# Side-chain swaps in a nanobody against a Bacteroidota RNA methyltransferase

A serine, set between a methionine and a histidine in a helical stretch, marks the surface considered here on an RNA methyltransferase from Bacteroidota. A nanobody was varied against this target through swaps chosen by a script, and each mutant was compared with the baseline, the best design up to that point. All structures and binding effects were predicted by computation, and none was measured.

Target sequence: MQKLPHNDIVRISPNNLSTTERHPIVLLLDNIRSAHNVGSSLRSADGALIEQVILSGYSPSPDHKSAMKTALGAQDFVPWTQSVDPAQTIRDYKKKGYIIAALEITDSPTQVDELSMSHFPLLLIAGNEVNGVSDEIMNLCDLSIEIPQYGAKQSLNVSVAVGIALFNLVERYRSFAQPNLV

Starting nanobody: QVQLQESGGGLVQPGGSLRLSCAASGLTDNIWAMGWFRQAPGKEREFVAMIKWIGGYTDYADSVKGRFTISRDNGKNTVYLQMDSLKPEDTAVYYCAAAFLYSRDLQGPSTYSSWGQGTQVTVSS

Predicted structure:
Amino acid sequence: MQKLPHNDIVRISPNNLSTTERHPIVLLLDNIRSAHNVGSSLRSADGALIEQVILSGYSPSPDHKSAMKTALGAQDFVPWTQSVDPAQTIRDYKKKGYIIAALEITDSPTQVDELSMSHFPLLLIAGNEVNGVSDEIMNLCDLSIEIPQYGAKQSLNVSVAVGIALFNLVERYRSFAQPNLV
Amino acid sequence: QVQLQESGGGLVQPGGSLRLSCAASGLTDNIWAMGWFRQAPGKEREFVAMIKWIGGYTDYADSVKGRFTISRDNGKNTVYLQMDSLKPEDTAVYYCAAAFLYSRDLQGPSTYSSWGQGTQVTVSS
């Protein structure tokens, strides 16, 4: 087996992204301190072909130089917006029929493989690198998604957790959206 | 995938009320949304109301907004359509429908792949 050269890797043309149907997942990055983590999360959001990324609180802008270093152009391909009031943004998404999920360790976690089609469209919230998702935001969530930890550390870097969660959610969603075989 | 059974239709005077029920059985865990459609004689089936299975999101046809309310009973896998302030133009066969896949076209009948047999609603003096 051989590695594919970068020029042989087939991807959706940037010109076609505006008309491509995206997976029904929105990512809210609330109070992310590191521009590096914002950029890495955007790269994961592009790879997972999600609907949108929302930045709130003191999360750095995706066009910040440090975020662009880790996003590697993904900031130009993934729709993103800023929110001044994340609690109101979450309420607006609830009114649109989104299920609100915190990416957090709680006493009642939901595993991605327990989700059904009715859990989509979904808004996933990732919080501060130190404090996680705030209690105010947690009170607005319908469920929490945990990435199980089996090693010595209690948690992952937030951008790593986002990457794992987004791709697990996409795989779960795609398991339902199979074409009719007849 | 699921079997849908409507009930609660009948004859009612203008300004009256009816409550339709749709009982879902079978593989109900995979439902994304349920809705009500109606078909008057000689007309095409039209959207009335829908509810997402989880989260409680609802949508209504403009012609019934403020008069009809869709709701769900989680424990019984039952969806209700409360119809108030009924008009003669509400006369139709009402069909319950279920969707199993996410769609942005919430009012389109092609989004819904399972259908009930229908229940007649007649509004006349």

Residues are numbered sequentially along each chain, not by an antibody scheme. Every swap lay in one of the nanobody's binding loops, CDR1 to CDR3.

## Ile31Asn + Tyr57Asp

The starting nanobody had no reliable placement on the target, so Ile31 in CDR1 and Tyr57 in CDR2 had no assignable contacts. Replacing them with asparagine and aspartate weakened the modelled interaction. The mutant was also unplaced, leaving no structural explanation.

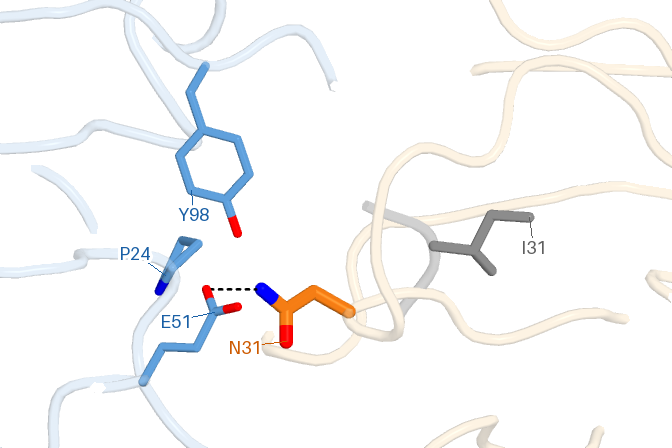
Ile31Asn, with the old binder laid onto the new pose, shows the old side chain in gray, the new in orange, and target Pro24, Glu51 and Tyr98 in blue. Only one of the repeated predictions is pictured each time, with dashes for its possible hydrogen bonds; only those that persist from model to model count as bonds in the text.

## Tyr102Arg

Tyr102 in CDR3, likewise without known partners, became a positively charged arginine. The modelled interaction grew weaker, and no dependable pose emerged to show why.

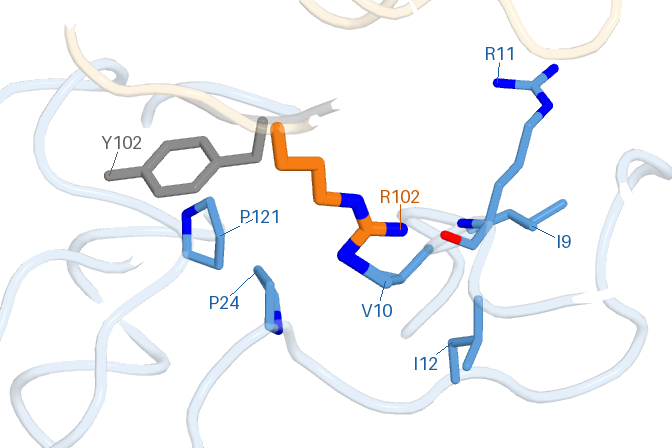
Tyr102Arg is shown near target Arg11, Pro24 and Pro121, with the old binder laid onto the new pose.

## Ile54Gln

In CDR2 of the unplaced starting design, hydrophobic Ile54 gave way to polar glutamine. The result was a weaker modelled interaction, again without contacts to interpret.

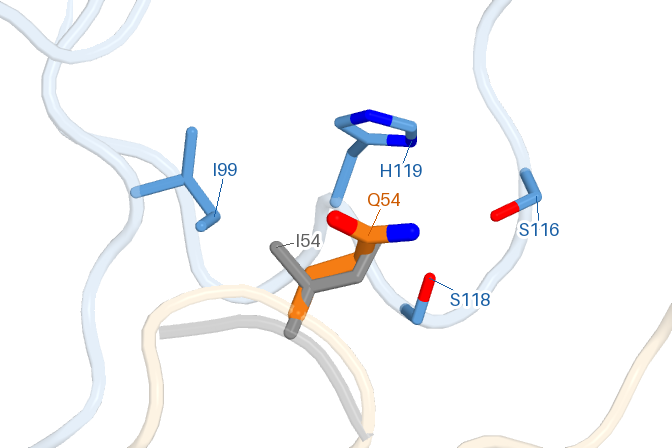
Ile54Gln is shown with target Ile99, Ser116, Ser118 and His119.

## Leu101Tyr

Leu101 in CDR3, which had no defined contacts, was swapped for tyrosine. The modelled interaction became stronger, and this mutant became the baseline. The nanobody now took a definite pose, with Tyr101 lying against target Ala177, Gln178 and Pro179 and hydrogen-bonding to the Ala177 backbone. A broad ring with a polar tip probably suited this loop better than leucine did.

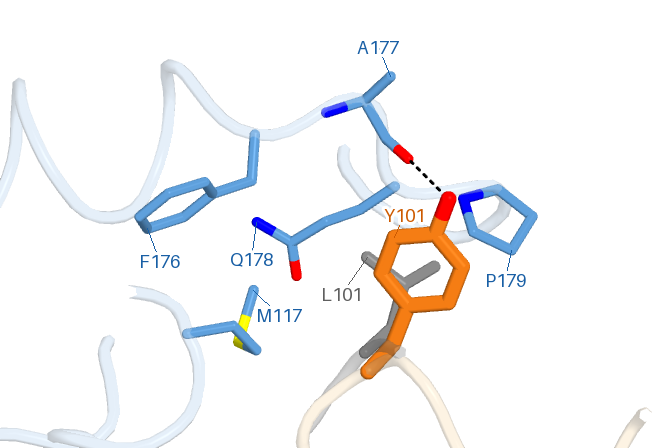
Leu101Tyr is shown with target Met117 and Phe176 through Pro179.

## Ile54Ser

Ile54, which now rested against target Ser118, was changed to serine. The modelled interaction weakened greatly, and the pose became uncertain. Together with the glutamine result, this suggested a need for nonpolar packing at position 54.

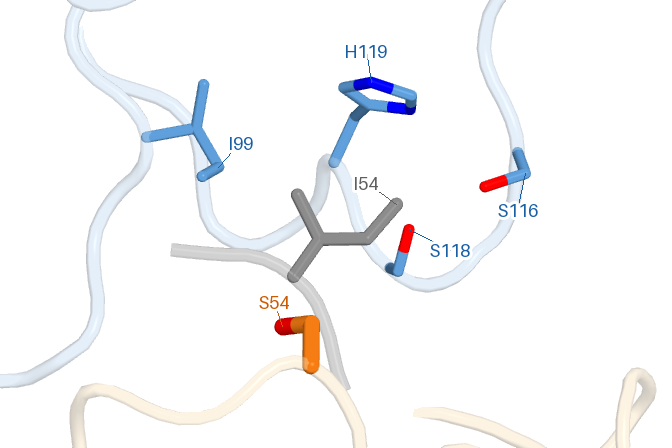
Ile54Ser is shown with target Ile99, Ser116, Ser118 and His119.

## Trp32Asn + Tyr57Phe

Trp32 in CDR1 touched target Met117 and hydrogen-bonded to the Phe120 backbone, while Tyr57 lay along target Lys95, Lys96 and Gly97. With asparagine and phenylalanine in their places, the modelled interaction was far weaker. No reliable pose remained. Losing the large indole ring was the more drastic chemical change, although this pair could not separate the swaps.

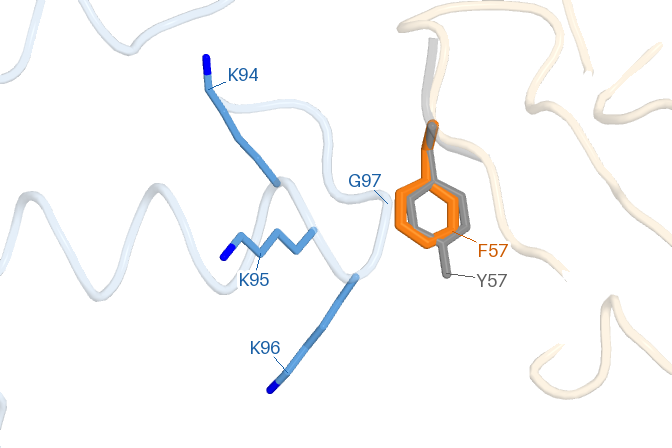
Tyr57Phe is shown beside target Lys94 through Gly97, with the mutant laid onto the earlier pose.

## Ile54Val + Tyr57Phe

Ile54, against target Ser118, was shortened to valine, and Tyr57, along target Lys95 through Gly97, lost its hydroxyl. The modelled interaction became far stronger, and both swaps were carried forward.

Phe57 kept the same partners, while Val54 contacted target Ser118 and His119. The backbones of nanobody Trp32, Trp53 and Val54 all gained hydrogen bonds to Ser118, and that of Ile31 lost its own. Nanobody Lys52 shifted its packing from Gly97 to Ser118, and Tyr101 lost its packing against Ala177. The smaller valine may have let the loops settle closer around the serine, but neither swap was tested alone.

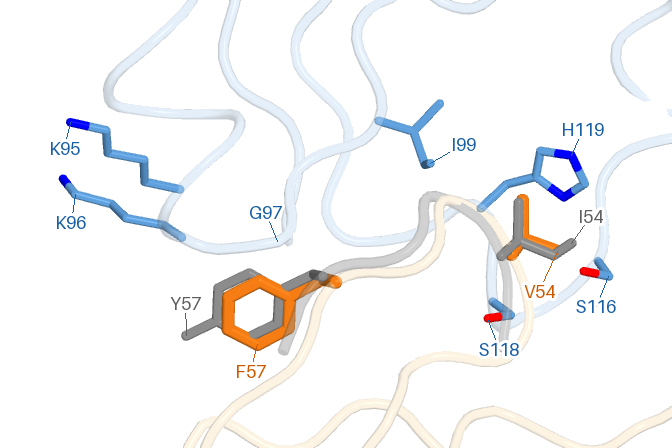
Ile54Val + Tyr57Phe is shown with target Lys95 through Gly97, Ser118 and His119.

## Ile31Ser + Lys52Ser

Ile31 only grazed target Ser118, whereas Lys52 in CDR2 lay against it and hydrogen-bonded to the backbones of Gly97, Ser118 and Phe120. Turning both into serine made the modelled interaction much weaker. The nanobody lost its defined placement, plausibly because serine could not reach the backbone oxygens available to lysine's amino group, though the Ile31 swap may have contributed.

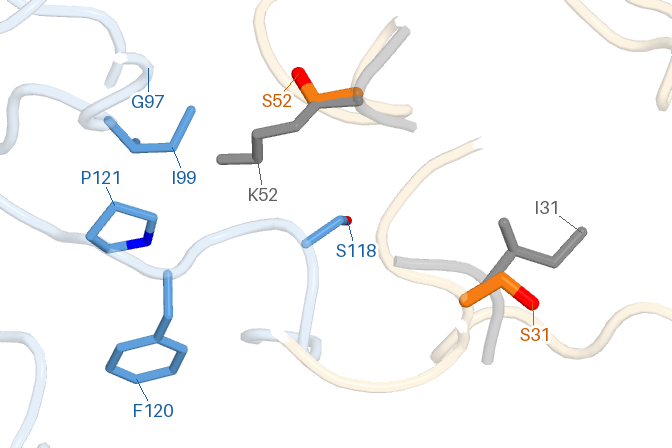
Ile31Ser + Lys52Ser is shown with target Gly97, Ser118 and Phe120.

## Thr28Ile + Phe100Met

Thr28 in CDR1, with no persistent target contact, became isoleucine, and Phe100 in CDR3, which brushed target Met117, became methionine. A stronger modelled interaction followed, and the pair entered the baseline. Ile28 still had no steady partner and Met100 only brushed Met117, so the contacts did not explain the gain.

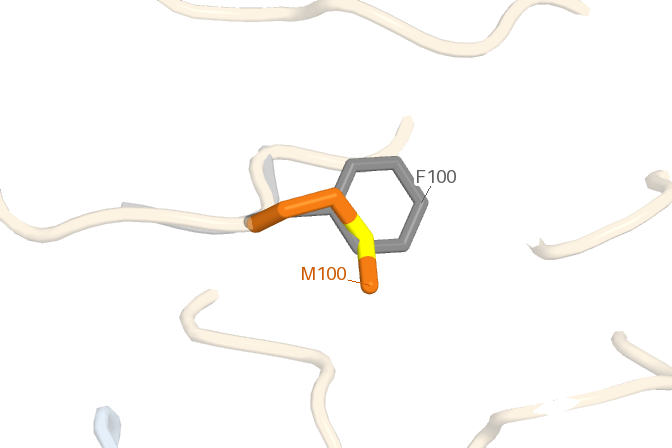
Phe100Met is shown with no target residue close enough to draw.

## Trp32Phe + Trp53His

Trp32 lay against target Met117 and Ser118 and hydrogen-bonded to the Phe120 backbone. Its own backbone bonded to Ser118, as did that of Trp53 in CDR2. Substituting phenylalanine and histidine weakened the modelled interaction sharply. The packing and the Ser118 bonds survived, and nanobody Tyr102 gained contact with Phe120, but the bond from position 32 to Phe120 disappeared. Phenylalanine's lack of a ring NH probably explained part of the loss.

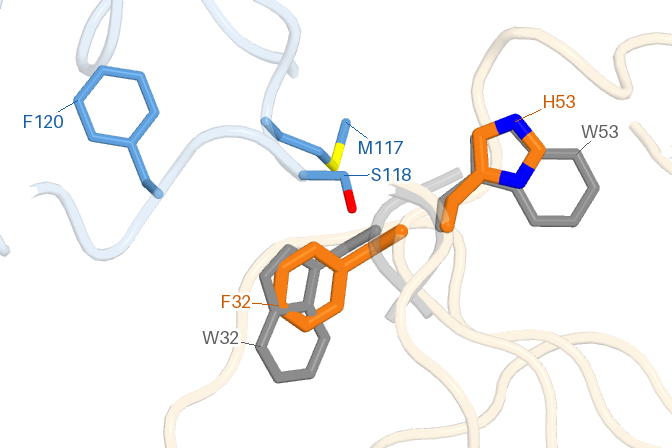
Trp32Phe + Trp53His is shown with target Met117, Ser118 and Phe120.

## Trp32Ala + Lys52Met

Trp32 and Lys52, which both touched target Ser118 and bonded to the Phe120 backbone, became alanine and methionine. The modelled interaction was far weaker, and no trustworthy pose was found. Neither new side chain could donate a hydrogen bond, which offered a likely reason.

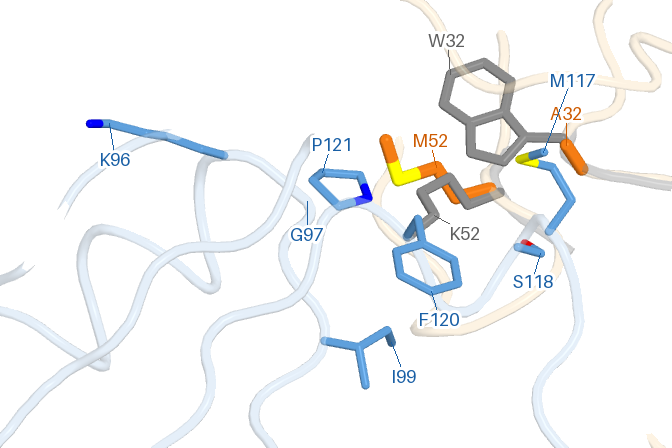
Trp32Ala + Lys52Met is shown near target Gly97, Met117, Ser118 and Phe120, with the mutant laid onto the earlier pose.

## Val54His + Tyr101Asn

Val54 sat against target Ser118 and His119, and Tyr101 in this baseline covered target Ala177 through Pro179. Swapping them for histidine and asparagine greatly weakened the modelled interaction. His54 kept its packing and hydrogen-bonded to Ser116 and Ser118, but Ser118 lost its bonds to the nanobody backbone and its packing with Lys52. Asn101 merely skimmed target Met117, Phe176 and Gln178. Crowding at the serine, loss of the tyrosine ring, or both may have outweighed the new bonds.

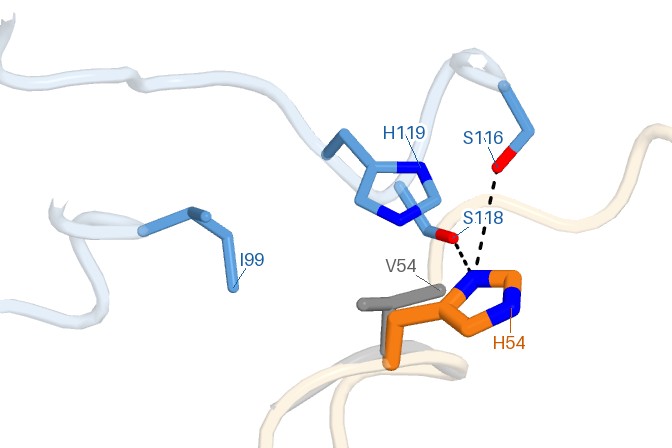
Val54His is shown with target Ile99, Ser116, Ser118 and His119.

## Trp32Asn + Val54Ile

Trp32, the partner of target Met117, Ser118 and Phe120, became asparagine, while Val54, beside Ser118 and His119, reverted to isoleucine. This left the modelled interaction much weaker and the pose unresolved. Both mutants carrying Asn32 had now lost their placement, pointing toward the missing indole, although the reversion may have added to the cost.

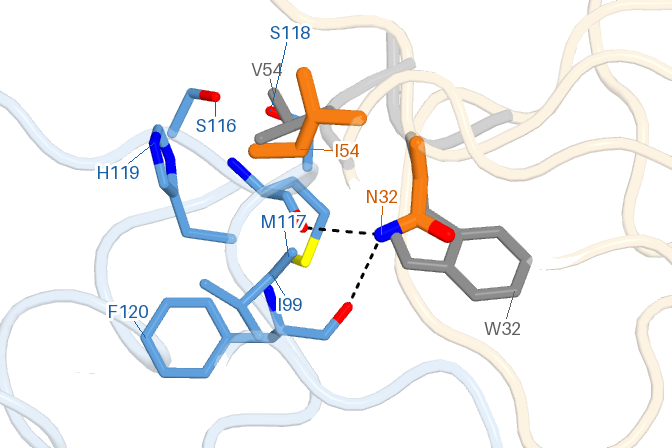
Trp32Asn + Val54Ile is shown with target Ile99 and Ser116 through Phe120.

## Trp32Phe

Trp32, with those same contacts, was changed to phenylalanine alone. The modelled interaction weakened. Phe32 preserved the contacts with target Met117 and Ser118, and nanobody Tyr102 again met Phe120, but the hydrogen bond to Phe120 was gone. An aromatic ring thus seemed to do only part of tryptophan's job. The larger loss in the earlier pair suggested that Trp53His had carried a further cost.

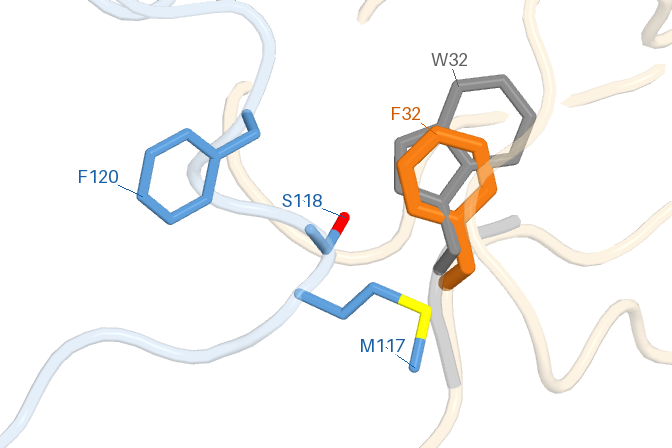
Trp32Phe is shown with target Met117, Ser118 and Phe120.

## Lys52Ile + Trp53His

Isoleucine replaced Lys52, the donor to the target backbone at Gly97, Ser118 and Phe120, and histidine replaced Trp53, whose backbone bonded to Ser118. The modelled interaction became far weaker, with no settled pose. Loss of the lysine's amino group was a plausible cause, but His53 could have shared responsibility.

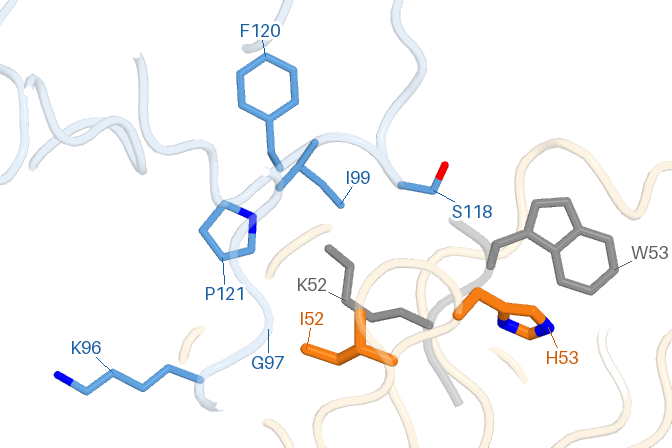
Lys52Ile + Trp53His is shown with target Gly97, Ser118 and Phe120.

## Lys52Tyr + Val54Tyr

Lys52 and Val54, both pressed against target Ser118, were each swapped for tyrosine. A much weaker modelled interaction resulted, and the nanobody could not be placed reliably. The bulky rings probably fitted poorly where a slender amine and a compact side chain had been.

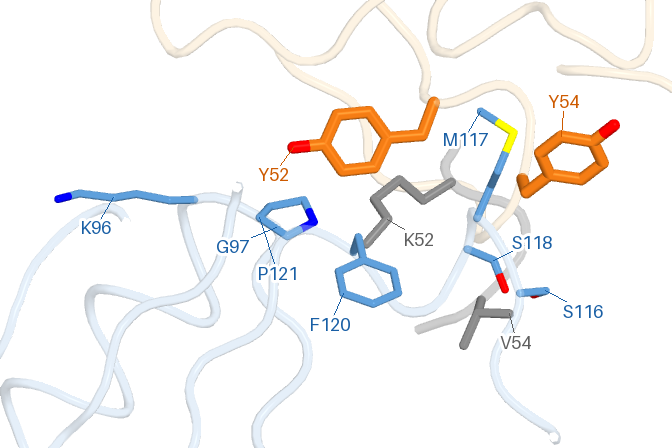
Lys52Tyr + Val54Tyr is shown with target Gly97, Ser116, Ser118 and Phe120.

## Trp32Ala

Trp32 was cut back to alanine, removing the ring that met target Met117, Ser118 and Phe120. The modelled interaction weakened greatly, and the pose was no longer defined. Since phenylalanine had preserved the pose, aromatic bulk appeared important here. Because this swap alone caused a large loss, its earlier pairing with Lys52Met revealed little about the lysine.

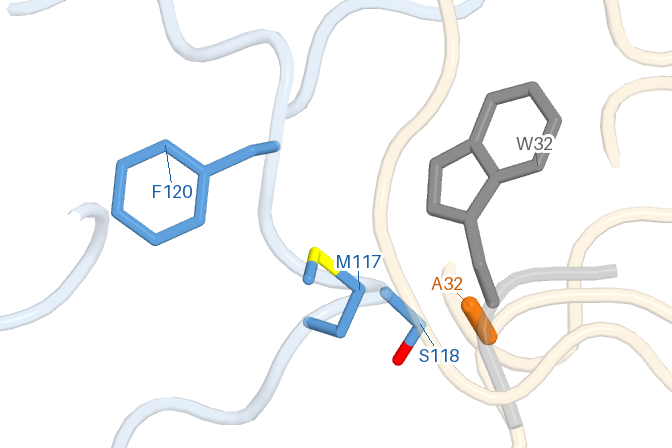
Trp32Ala is shown with target Met117, Ser118 and Phe120.

## Asp29Gly + Gly55Leu

Asp29 in CDR1 lightly touched target Ser116, as Gly55 in CDR2 did target Ile99. With glycine at 29 and leucine at 55, the modelled interaction was far weaker. No credible pose remained, which such faint contacts did not explain. Adding or removing glycine may have altered the shape of either loop.

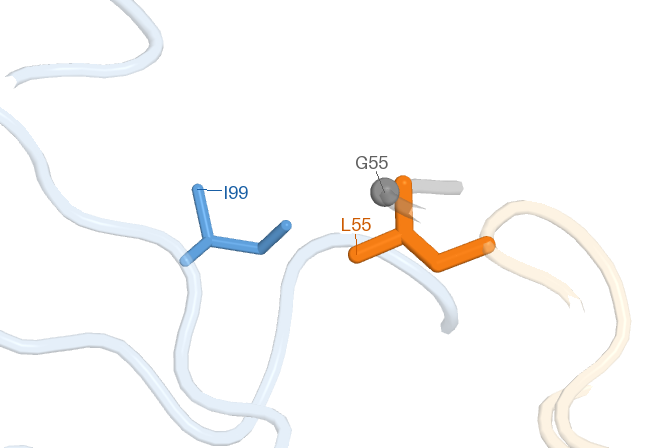
Gly55Leu is shown with target Ile99.

## Thr28Ile + Ile54Val + Tyr57Phe + Phe100Met + Leu101Tyr

The best design overall combined these swaps. Its modelled interaction was far stronger than that of the starting nanobody, and its interface was predicted with confidence.

Final nanobody: QVQLQESGGGLVQPGGSLRLSCAASGLIDNIWAMGWFRQAPGKEREFVAMIKWVGGFTDYADSVKGRFTISRDNGKNTVYLQMDSLKPEDTAVYYCAAAMYYSRDLQGPSTYSSWGQGTQVTVSS

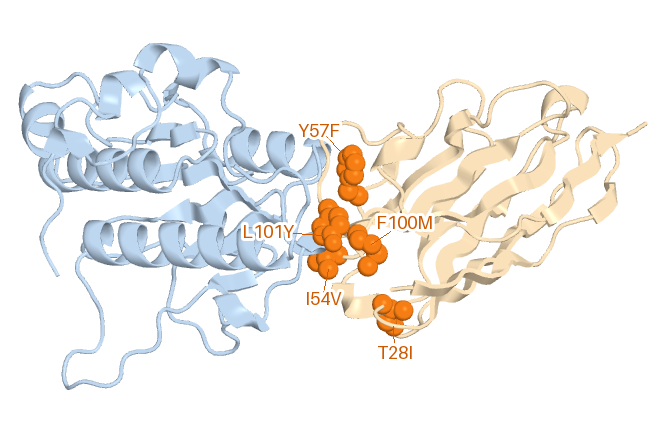
The whole final complex is shown with the target in pale blue, the nanobody in pale orange, and the side chains that differ from the start as orange spheres.

The predictions favored a binder that surrounded target Ser118 with backbone hydrogen bonds from positions 32, 53 and 54. Tryptophan suited position 32, offering both a ring against target Met117 and a donor to the Phe120 backbone. Position 54 fared best with a compact, nonpolar valine. The long amine of Lys52 reached the target backbone at Gly97, Ser118 and Phe120, although neither it nor Trp53 was ever swapped alone.

Around this center, the favored design laid aromatic rings on the target: Phe57 on Lys95 through Gly97, Tyr101 on Ala177 through Pro179, and Tyr102 on Pro24 and Pro121. Nanobody Arg104, never varied, formed a salt bridge with target Glu21. The predictions disfavored smaller residues at 32 and polar ones at 54 and, on the evidence of paired swaps only, bulky rings at 54 and the replacement of Lys52, Trp53, or Asp29 together with Gly55.